# Antibody swaps against ribosomal protein bS18

How does an antibody hold a surface where charged side chains, which are costly to pull out of water, lie beside greasy ones and exposed backbone? This site on small ribosomal subunit protein bS18, from the Terrabacteria group, poses that problem. All structures and binding changes here are computed, not measured.

Target: MSEQNSRPQNSERPQRSRRPQGGPRRRRKVDYIAANHIEFIDYKNTELLERFISERGKILPRRVTGTSAKNQRKVTTAIKRARIMALLPFVTED

Starting antibody Fv: VH: QVQLVQSGAEVKKPGSSVKVSCKASGGNFLTQRNHWVRQAPGQGLEWIGRIIALIDSINYNQKFKGRATITADKSTSTAYMELSSLRSEDTAVYYCARTDVRIRYYLAYWGQGTLVTVSS VL: QIQLTQSPSSLSASVGDRVTITCSASSSVSSMWWYQQKPGKAPKAWIYYTSRLQSGVPSRFSGSGSGTDYTLTISSLQPEDFATYYCQQYGFPKFTFGGGTKVEIK

Co-folded model of the target and the binder:
């Protein structure tokens, strides 16, 4: 699994994403929710929602996850509900 | 301060079941992830599964699915792990452990362990 | 299913030695967690998110790594550091532990 900027290129040049994970190239992000035909984004489904937050609890932007604008809004709402229920974290500074 | 206190040691015959309890104090029992891990004599640690009591969300290591049953009693802040059809290789110390919501993948708190011995 | 291989399985070292324990994952993981366990005791949380020390862990401990290769290092071994160290990772939905590295006094 790798994450990086969404620049369209077949690059062999060294980049910041290489040092932590050995430098895999990121090609295309697929909207995981659409690809898996998920119609209802349940705030209790912490395993699904965890795909969309960083280690420190920040909601990941669409450019990182490939999520559609529609699905991003649904995921964001579910995450915020899960935070209120103490099922997912608020952002931490370390 | 989170504290996890487990039930006492048990000796069981093959084919029977054991139910280990883990009473929690401190922290948020309902939303923290309550895990079960075992350690056979001279061996490493093996994850069994975890529960989020508030929403009754349970994940099992596939190796134990069908034999392990993890439950929680919200009123007593107690998690349980029952292992059925016991075999001699199930002899182990069984630990409960908890992650915090903030550091979800890190078993920050551990119970004292419960020795389960399976012998004929 | 990701497997973790710790190396060595045991080692003998003298007080003051620099000790390095490795943990290799069968496929790439995002972070590694470490636990210290003394005989007859439950494991203790030791290092989280690869390199961050649990409160109370001496600064002679450090963690590093990325991808498949992770290490725990003790810069100057002390008598209280003789224990077994386990690495652990999370690959949805399973927690996986390494086999442990026993650090013994020489």
């Amino acid at each position: 699994m790798s994450e990086q900027n969404s620049r369209p290129q077949n690059s062999e040049r060294p980049q910041r994403s290489r040092r932590p994970q050995g430098g895999p190239r990121r090609r295309r992000k697929v909207d995981y929710i659409a690809a898996n035909h998920i119609e209802f984004i349940d705030y209790k489904n912490t395993e699904l929602l965890e795909r969309f937050i960083s280690e420190r609890g920040k909601i990941l932007p669409r450019r990182v996850t490939g999520t559609s604008a529609k699905n991003q809004r649904k995921v964001t709402t579910a995450i915020k509900r899960a935070r209120i229920m103490a099922l997912l974290p608020f952002v931490t500074e370390d | 301060q989170v504290q996890l206190v487990q039930s006492g040691a048990e000796v069981k015959k093959p084919g029977s079941s054991v139910k280990v309890s883990c009473k929690a104090s401190g922290g948020n029992f309902l939303t923290q992830r309550n895990h079960w891990v075992r350690q056979a004599p001279g061996q490493g640690l093996e994850w069994i599964g975890r529960i989020i009591a508030l929403i009754d969300s349970i994940n099992y290591n596939q190796k134990f699915k069908g034999r392990a049953t993890i439950t929680a009693d919200k009123s007593t802040s107690t998690a349980y792990m029952e292992l059925s059809s016991l075999r001699s290789e199930d002899t182990a110390v069984y630990y409960c452990a908890r992650t915090d919501v903030r550091i979800r993948y890190y078993l920050a708190y551990w119970g004292q362990g419960t020795l389960v011995t399976v012998s004929s | 299913q990701i497997q973790l291989t710790q190396s060595p399985s045991s080692l003998s070292a003298s007080v003051g030695d620099r000790v390095t324990i490795t943990c290799s994952a069968s496929s790439s993981v995002s972070s590694m967690w470490w636990y210290q366990q003394k005989p007859g005791k439950a494991p203790k949380a030791w290092i989280y998110y690869t390199s961050r020390l649990q409160s109370g862990v001496p600064s002679r401990f450090s963690g590093s790594g990325s991808g498949t290769d992770y290490t725990l290092t003790i810069s100057s071994l002390q008598p209280e550091d003789f224990a077994t160290y386990y690495c652990q990772q999370y690959g949805f939905p399973k927690f996986t532990f390494g086999g442990g590295t026993k650090v013994e006094i020489k």

Numbering runs sequentially along each chain. Target Glu47, Glu50 and Arg51 sit in a helix, while loops present Glu55 and the hydrophobic stretch from Ala86 to Pro89. Each mutant is made from, and compared with, the best design so far.

## 1. Heavy-chain R33L/light-chain Y49K

Is the antibody predicted to bind better with R33L/Y49K? No, far worse. Heavy-chain Arg33 in CDR-H1 forms a salt bridge with target Glu50 and hydrogen-bonds to the target's Leu87 backbone. Leucine can do neither. Light-chain Tyr49 in CDR-L2 rests on target Glu55 and hydrogen-bonds to its backbone. The mutant cannot be placed reliably, and either swap could be responsible.

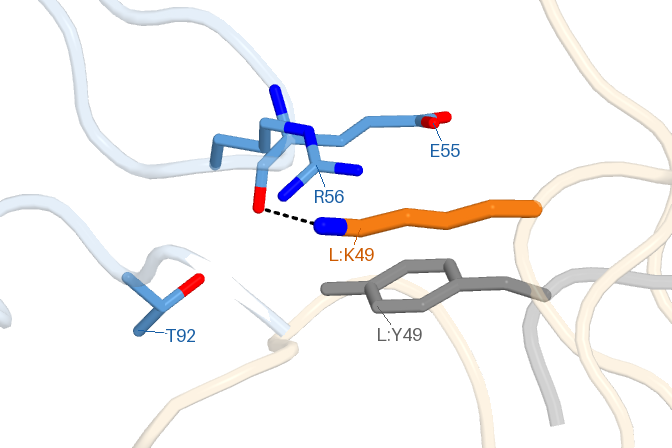
Light-chain Y49K near target Glu55, Arg56 and Thr92, with the old side chain gray, the new one orange and target residues blue. Dashes in these pictures mark polar contacts in a single prediction; the description keeps to bonds found in a majority of the models.

## 2. Heavy-chain R104N/light-chain Y49D

Does R104N/Y49D bring stronger predicted binding? No, binding weakens. Heavy-chain Arg104 in CDR-H3 pairs with target Glu50 and lies against Ile53 and Pro89. No dependable pose emerges, but removing a positive charge and adding a negative one plausibly suits the target's glutamates poorly.

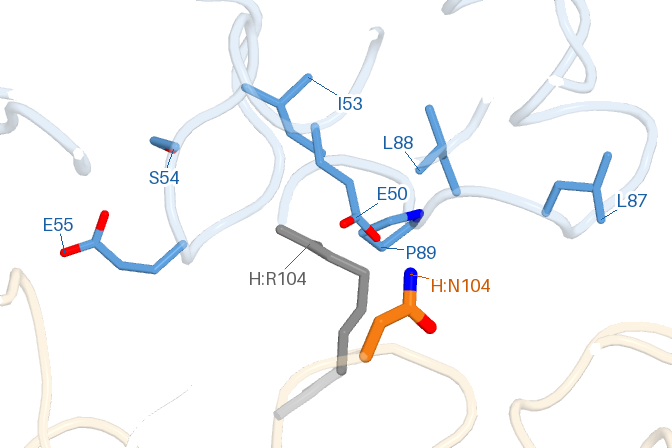
Heavy-chain R104N with target residues including Glu50, Ile53 and Pro89.

## 3. Heavy-chain T31F/R102Y

Is T31F/R102Y a predicted gain, loss or wash? A large loss. Heavy-chain Thr31 in CDR-H1 touches target Ala86 and hydrogen-bonds to its backbone, while heavy-chain Arg102 in CDR-H3 meets target Thr92. The new rings may not fit, though their placement is uncertain.

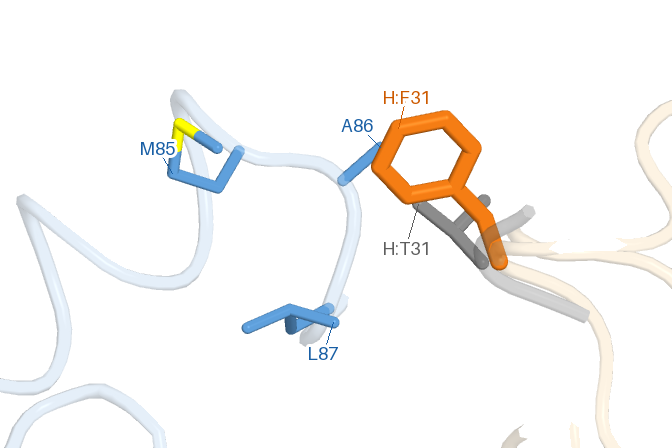
Heavy-chain T31F beside target Met85, Ala86 and Leu87.

## 4. Heavy-chain T31V/R50H

Does modelled binding drop with T31V/R50H? Yes, steeply. Valine keeps threonine's shape but lacks its hydroxyl. Histidine, short and mostly neutral, is unlikely to preserve the salt bridge from heavy-chain Arg50 in CDR-H2 to target Glu47. Without a trustworthy pose, both explanations remain inferences.

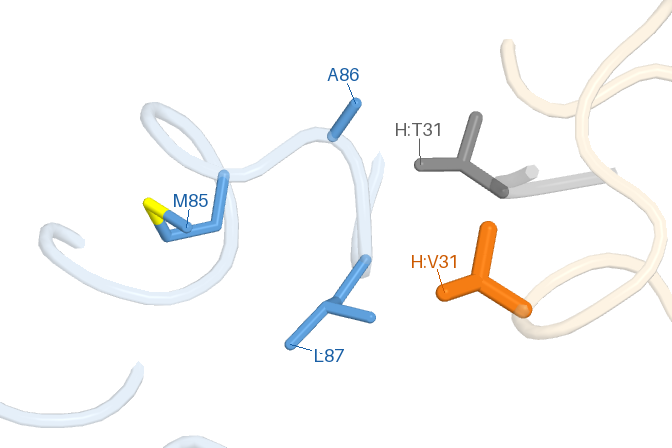
Heavy-chain T31V beside target Met85, Ala86 and Leu87.

## 5. Heavy-chain R33H/Y105Q

Is R33H/Y105Q expected to bind better? No, much worse. Heavy-chain Tyr105 in CDR-H3 only grazes target Glu50, so suspicion falls on losing heavy-chain Arg33 and its bonds to target Glu50 and Leu87. Neither swap is tested alone, however, and the new contacts are unresolved.

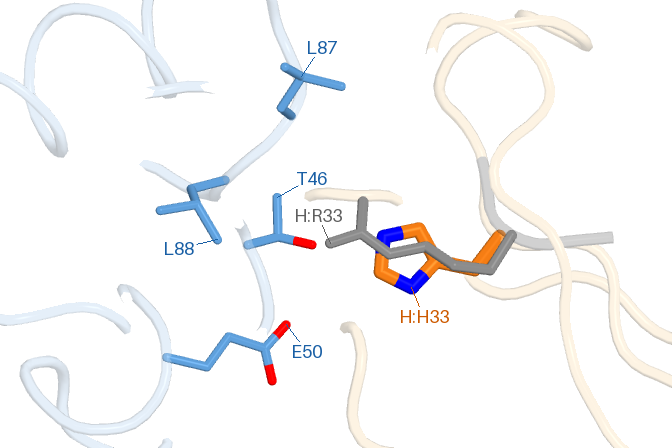
Heavy-chain R33H among target Thr46, Glu50, Leu87 and Leu88.

## 6. Light-chain F92I

Does F92I strengthen computed binding? Yes, stronger binding results. In CDR-L3, light-chain Phe92 leans on target Glu47, whereas isoleucine also reaches Glu50 and Arg51. The branched side chain seems to fit the helix better than a flat ring. Packing also appears elsewhere, including light-chain Tyr49 against target Arg56. F92I is carried forward.

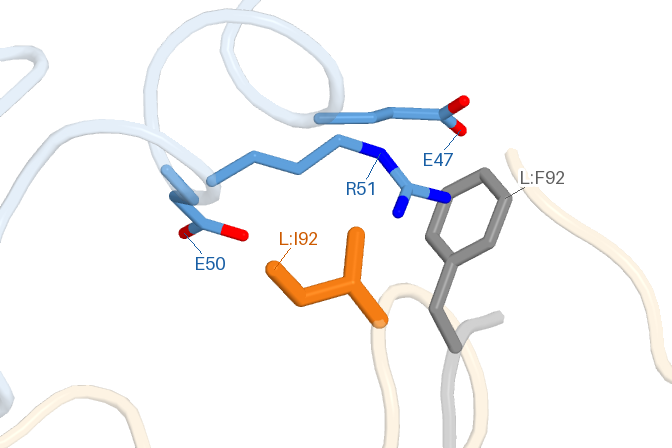
Light-chain F92I with target Glu47, Glu50 and Arg51.

## 7. Heavy-chain R33Y/light-chain I92M

Gain, loss or wash for R33Y/I92M? A large predicted loss. Tyrosine cannot supply the charge that heavy-chain Arg33 offers target Glu50, and flexible methionine may sit less snugly on the helix than isoleucine. No credible pose is available to separate these possibilities.

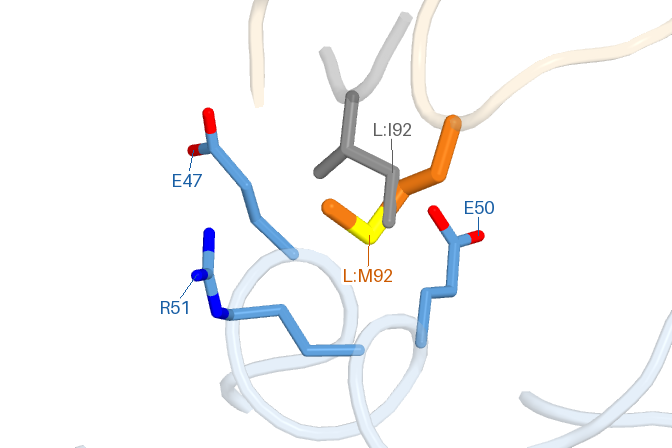
Light-chain I92M with target Glu47, Glu50 and Arg51.

## 8. Heavy-chain I55Q/light-chain R52E

Does predicted binding fall with I55Q/R52E? Yes, sharply. Heavy-chain Ile55 in CDR-H2 nestles against target Lys44 and Leu87. Light-chain Arg52 in CDR-L2 pairs with target Asp94, despite the target's like-charged Arg56 nearby. Glutamate might relieve that repulsion but repel Asp94, while glutamine makes a greasy contact polar. The resulting arrangement is uncertain.

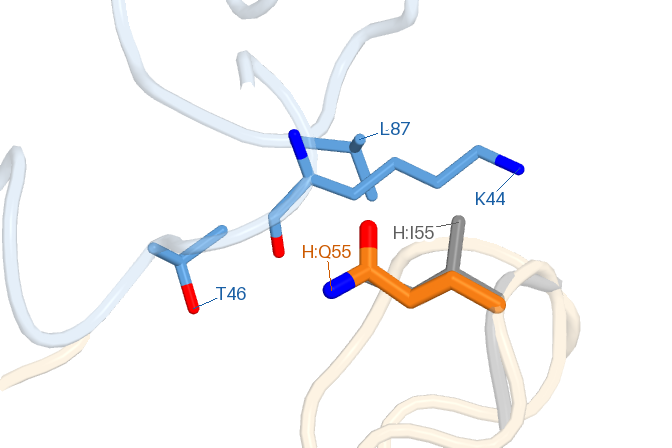
Heavy-chain I55Q laid onto the earlier design's pose, near target Lys44, Thr46 and Leu87.

## 9. Light-chain S31Y

Does the modelled antibody bind better with S31Y? No, worse. Light-chain Ser31 in CDR-L1 hydrogen-bonds to target Glu55, whereas tyrosine merely presses against it. This lone swap suggests that a well-placed hydroxyl serves the carboxylate better than added bulk.

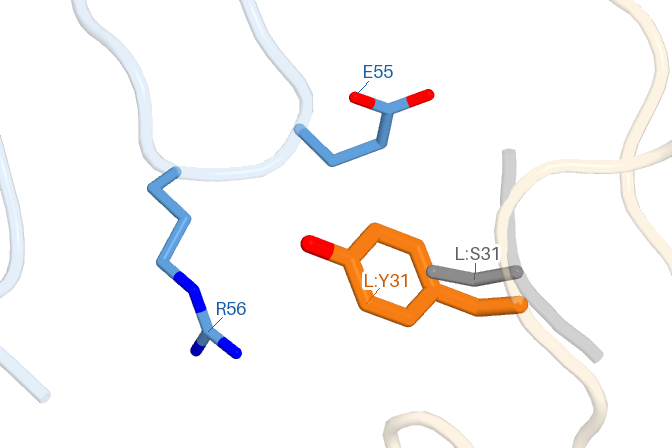
Light-chain S31Y near target Glu55 and Arg56.

## 10. Light-chain P93H

Does P93H yield stronger predicted binding? No, it weakens. Both proline and histidine at this CDR-L3 position touch target Glu47. Heavy-chain Arg104 gains a hydrogen bond to the target's Ser54 backbone, but light-chain Tyr90 and Ile92 lose contacts with target Glu50, and heavy-chain Asn59 stops packing against target Glu47. Proline's rigidity may keep its neighbours aligned.

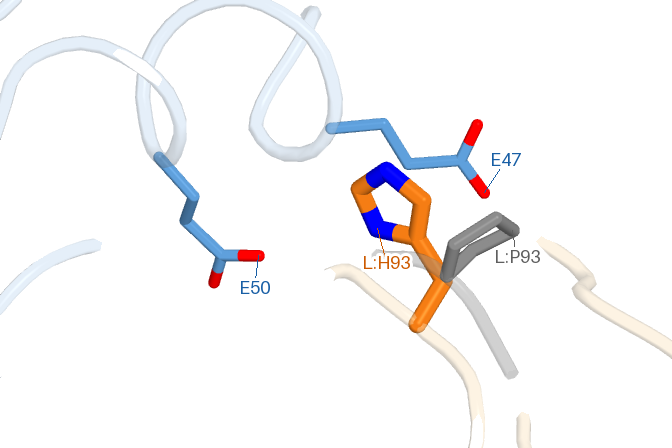
Light-chain P93H near target Glu47 and Glu50.

## 11. Heavy-chain V101G/Y105F

Is V101G/Y105F a computed gain, loss or wash? A wash. In CDR-H3, heavy-chain Val101 contacts target Leu87 and Leu88, while glycine makes no lasting contact. Phenylalanine lies against target Glu55 as tyrosine does. The valine side chain and tyrosine hydroxyl appear dispensable, unless the effects cancel. Neither swap is kept.

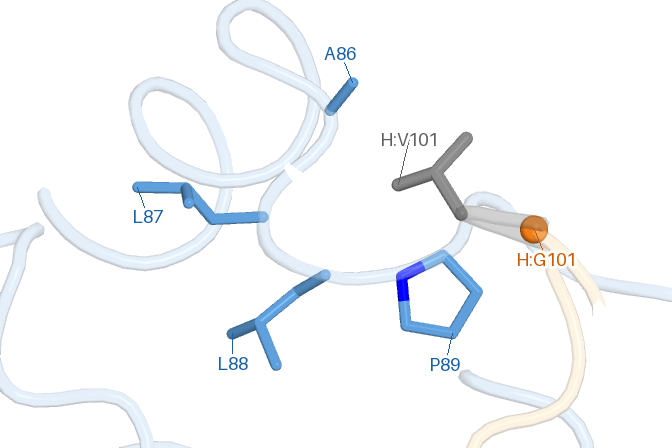
Heavy-chain V101G beside target Ala86 through Pro89.

## 12. Heavy-chain I52Y/light-chain S31N

Is binding expected to drop with I52Y/S31N? Yes, a long way. Heavy-chain Ile52 in CDR-H2 just brushes target Thr46 and Leu87, yet there may be no room for tyrosine. Asparagine could also disturb the hydrogen bond from light-chain Ser31 to target Glu55. The pose is too uncertain to tell.

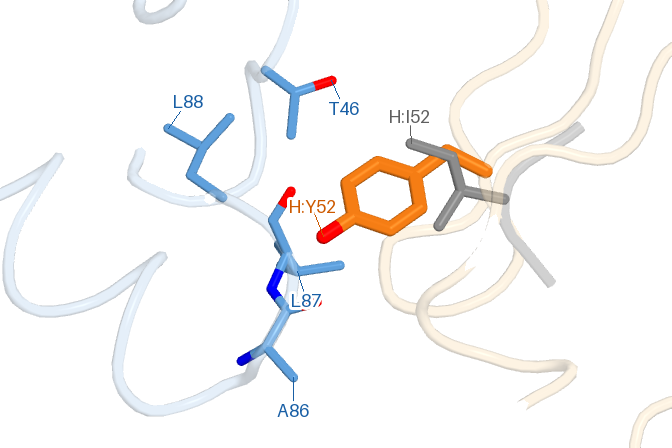
Heavy-chain I52Y laid onto the earlier design's pose, near target Thr46, Ala86, Leu87 and Leu88.

## 13. Heavy-chain N59D/light-chain P93L

Is predicted binding better with N59D/P93L? No, worse. Heavy-chain Asn59 in CDR-H2 hydrogen-bonds to target Glu47, whereas aspartate brings a like charge close to it. Leucine retains proline's contact with that glutamate, but the pose shifts and light-chain Ile92 leaves target Glu50 and Arg51. Repulsion and a looser loop could both contribute.

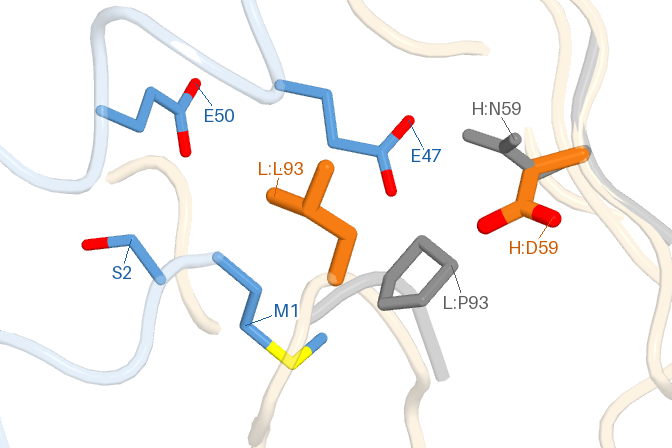
Light-chain P93L and heavy-chain N59D, with the old binder laid onto the new pose, near target Met1, Ser2, Glu47 and Glu50.

## 14. Light-chain S30K/P93H

Does S30K/P93H strengthen modelled binding? No, binding weakens. Light-chain Ser30 in CDR-L1 sits against target Glu55, which lysine hardly touches despite its opposite charge. Histidine still meets target Glu47, but light-chain Ile92 again loses target Glu50, consistent with a structural role for proline.

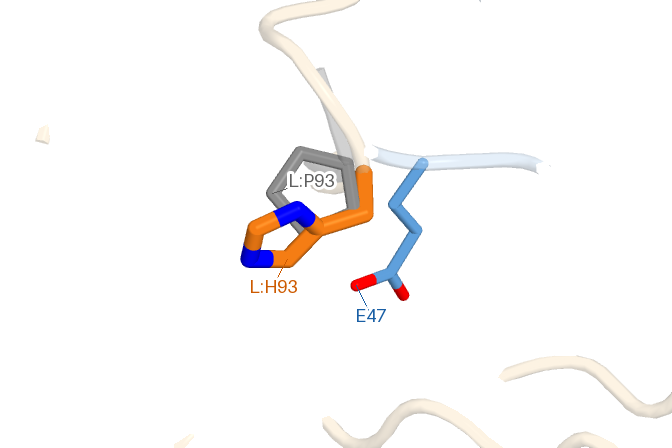
Light-chain P93H beside target Glu47.

## 15. Heavy-chain Y105R/light-chain Y49W

Gain, loss or wash for Y105R/Y49W? A large predicted gain. Arginine keeps tyrosine's packing against target Glu55, and its charge may help even without a salt bridge. Tryptophan gives up the backbone hydrogen bond to target Glu55, but its broader ring covers Thr92 as well as Glu55 and Arg56.

Among other shifts, heavy-chain Arg50 regains its salt bridge to target Glu47, while heavy-chain Arg33 loses its own to target Glu50. Both swaps are carried forward, and neither can be credited alone.

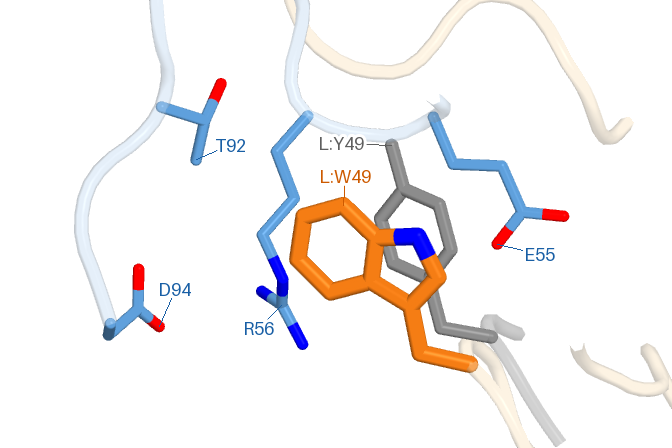
Light-chain Y49W among target Glu55, Arg56, Thr92 and Asp94.

## 16. Heavy-chain R104I/light-chain S51N

Does computed binding drop with R104I/S51N? No, it climbs. By now heavy-chain Arg104 hydrogen-bonds to the target's Leu87 backbone and touches Leu88 and Pro89. Isoleucine instead fits against target Glu50 and Pro89, and heavy-chain Arg33 recovers its salt bridge, perhaps because a competing positive charge is gone.

Light-chain position 51 in CDR-L2 has no persistent target contact before or after, so contacts do not explain its share. Light-chain Ser30 loses a hydrogen bond to target Glu55. Both swaps are kept.

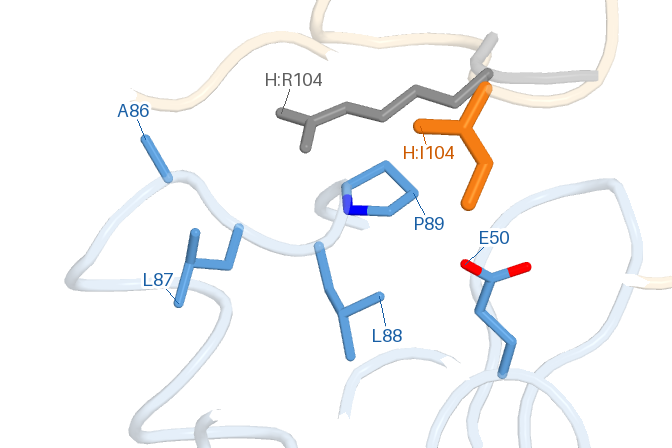
Heavy-chain R104I with target Glu50 and Ala86 through Pro89.

## What this target wants

Mutant 16 is the best overall, predicted to bind far better than the start. It carries heavy-chain R104I/Y105R and light-chain Y49W/S51N/F92I.

Final design: VH: QVQLVQSGAEVKKPGSSVKVSCKASGGNFLTQRNHWVRQAPGQGLEWIGRIIALIDSINYNQKFKGRATITADKSTSTAYMELSSLRSEDTAVYYCARTDVRIIRYLAYWGQGTLVTVSS VL: QIQLTQSPSSLSASVGDRVTITCSASSSVSSMWWYQQKPGKAPKAWIYWTNRLQSGVPSRFSGSGSGTDYTLTISSLQPEDFATYYCQQYGIPKFTFGGGTKVEIK

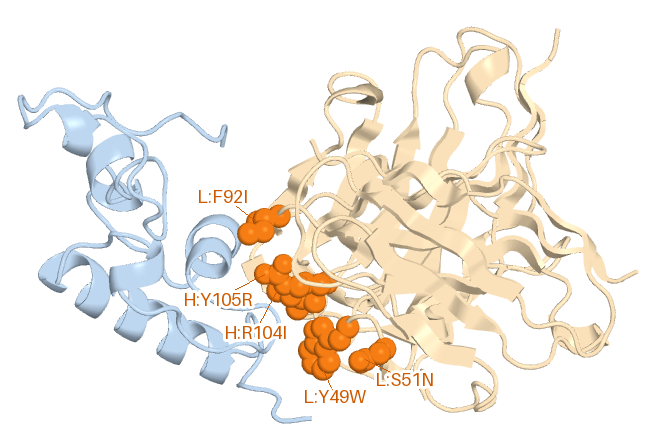
The final complex, with the target pale blue, the binder pale orange and side chains that differ from the start as orange spheres.

The predictions favor positive partners for the target's acids: heavy-chain Arg33 for Glu50, heavy-chain Arg50 for Glu47 and light-chain Arg52 for Asp94. Hydroxyls add hydrogen bonds, from light-chain Ser31 to target Glu55, light-chain Tyr90 to target Glu50 and heavy-chain Thr31 to the target's Ala86 backbone.

For packing, they favor branched isoleucine at light-chain 92, with proline beside it at 93. Paired swaps also support isoleucine at heavy-chain 52, 55 and 104, and a broad aromatic at light-chain 49 together with arginine at heavy-chain 105.

They disfavor a bulky ring at light-chain 31 and replacing light-chain Pro93. On the less direct evidence of paired swaps, they also argue against removing heavy-chain Arg33 or placing acidic side chains near target Glu47, Glu55 or Asp94.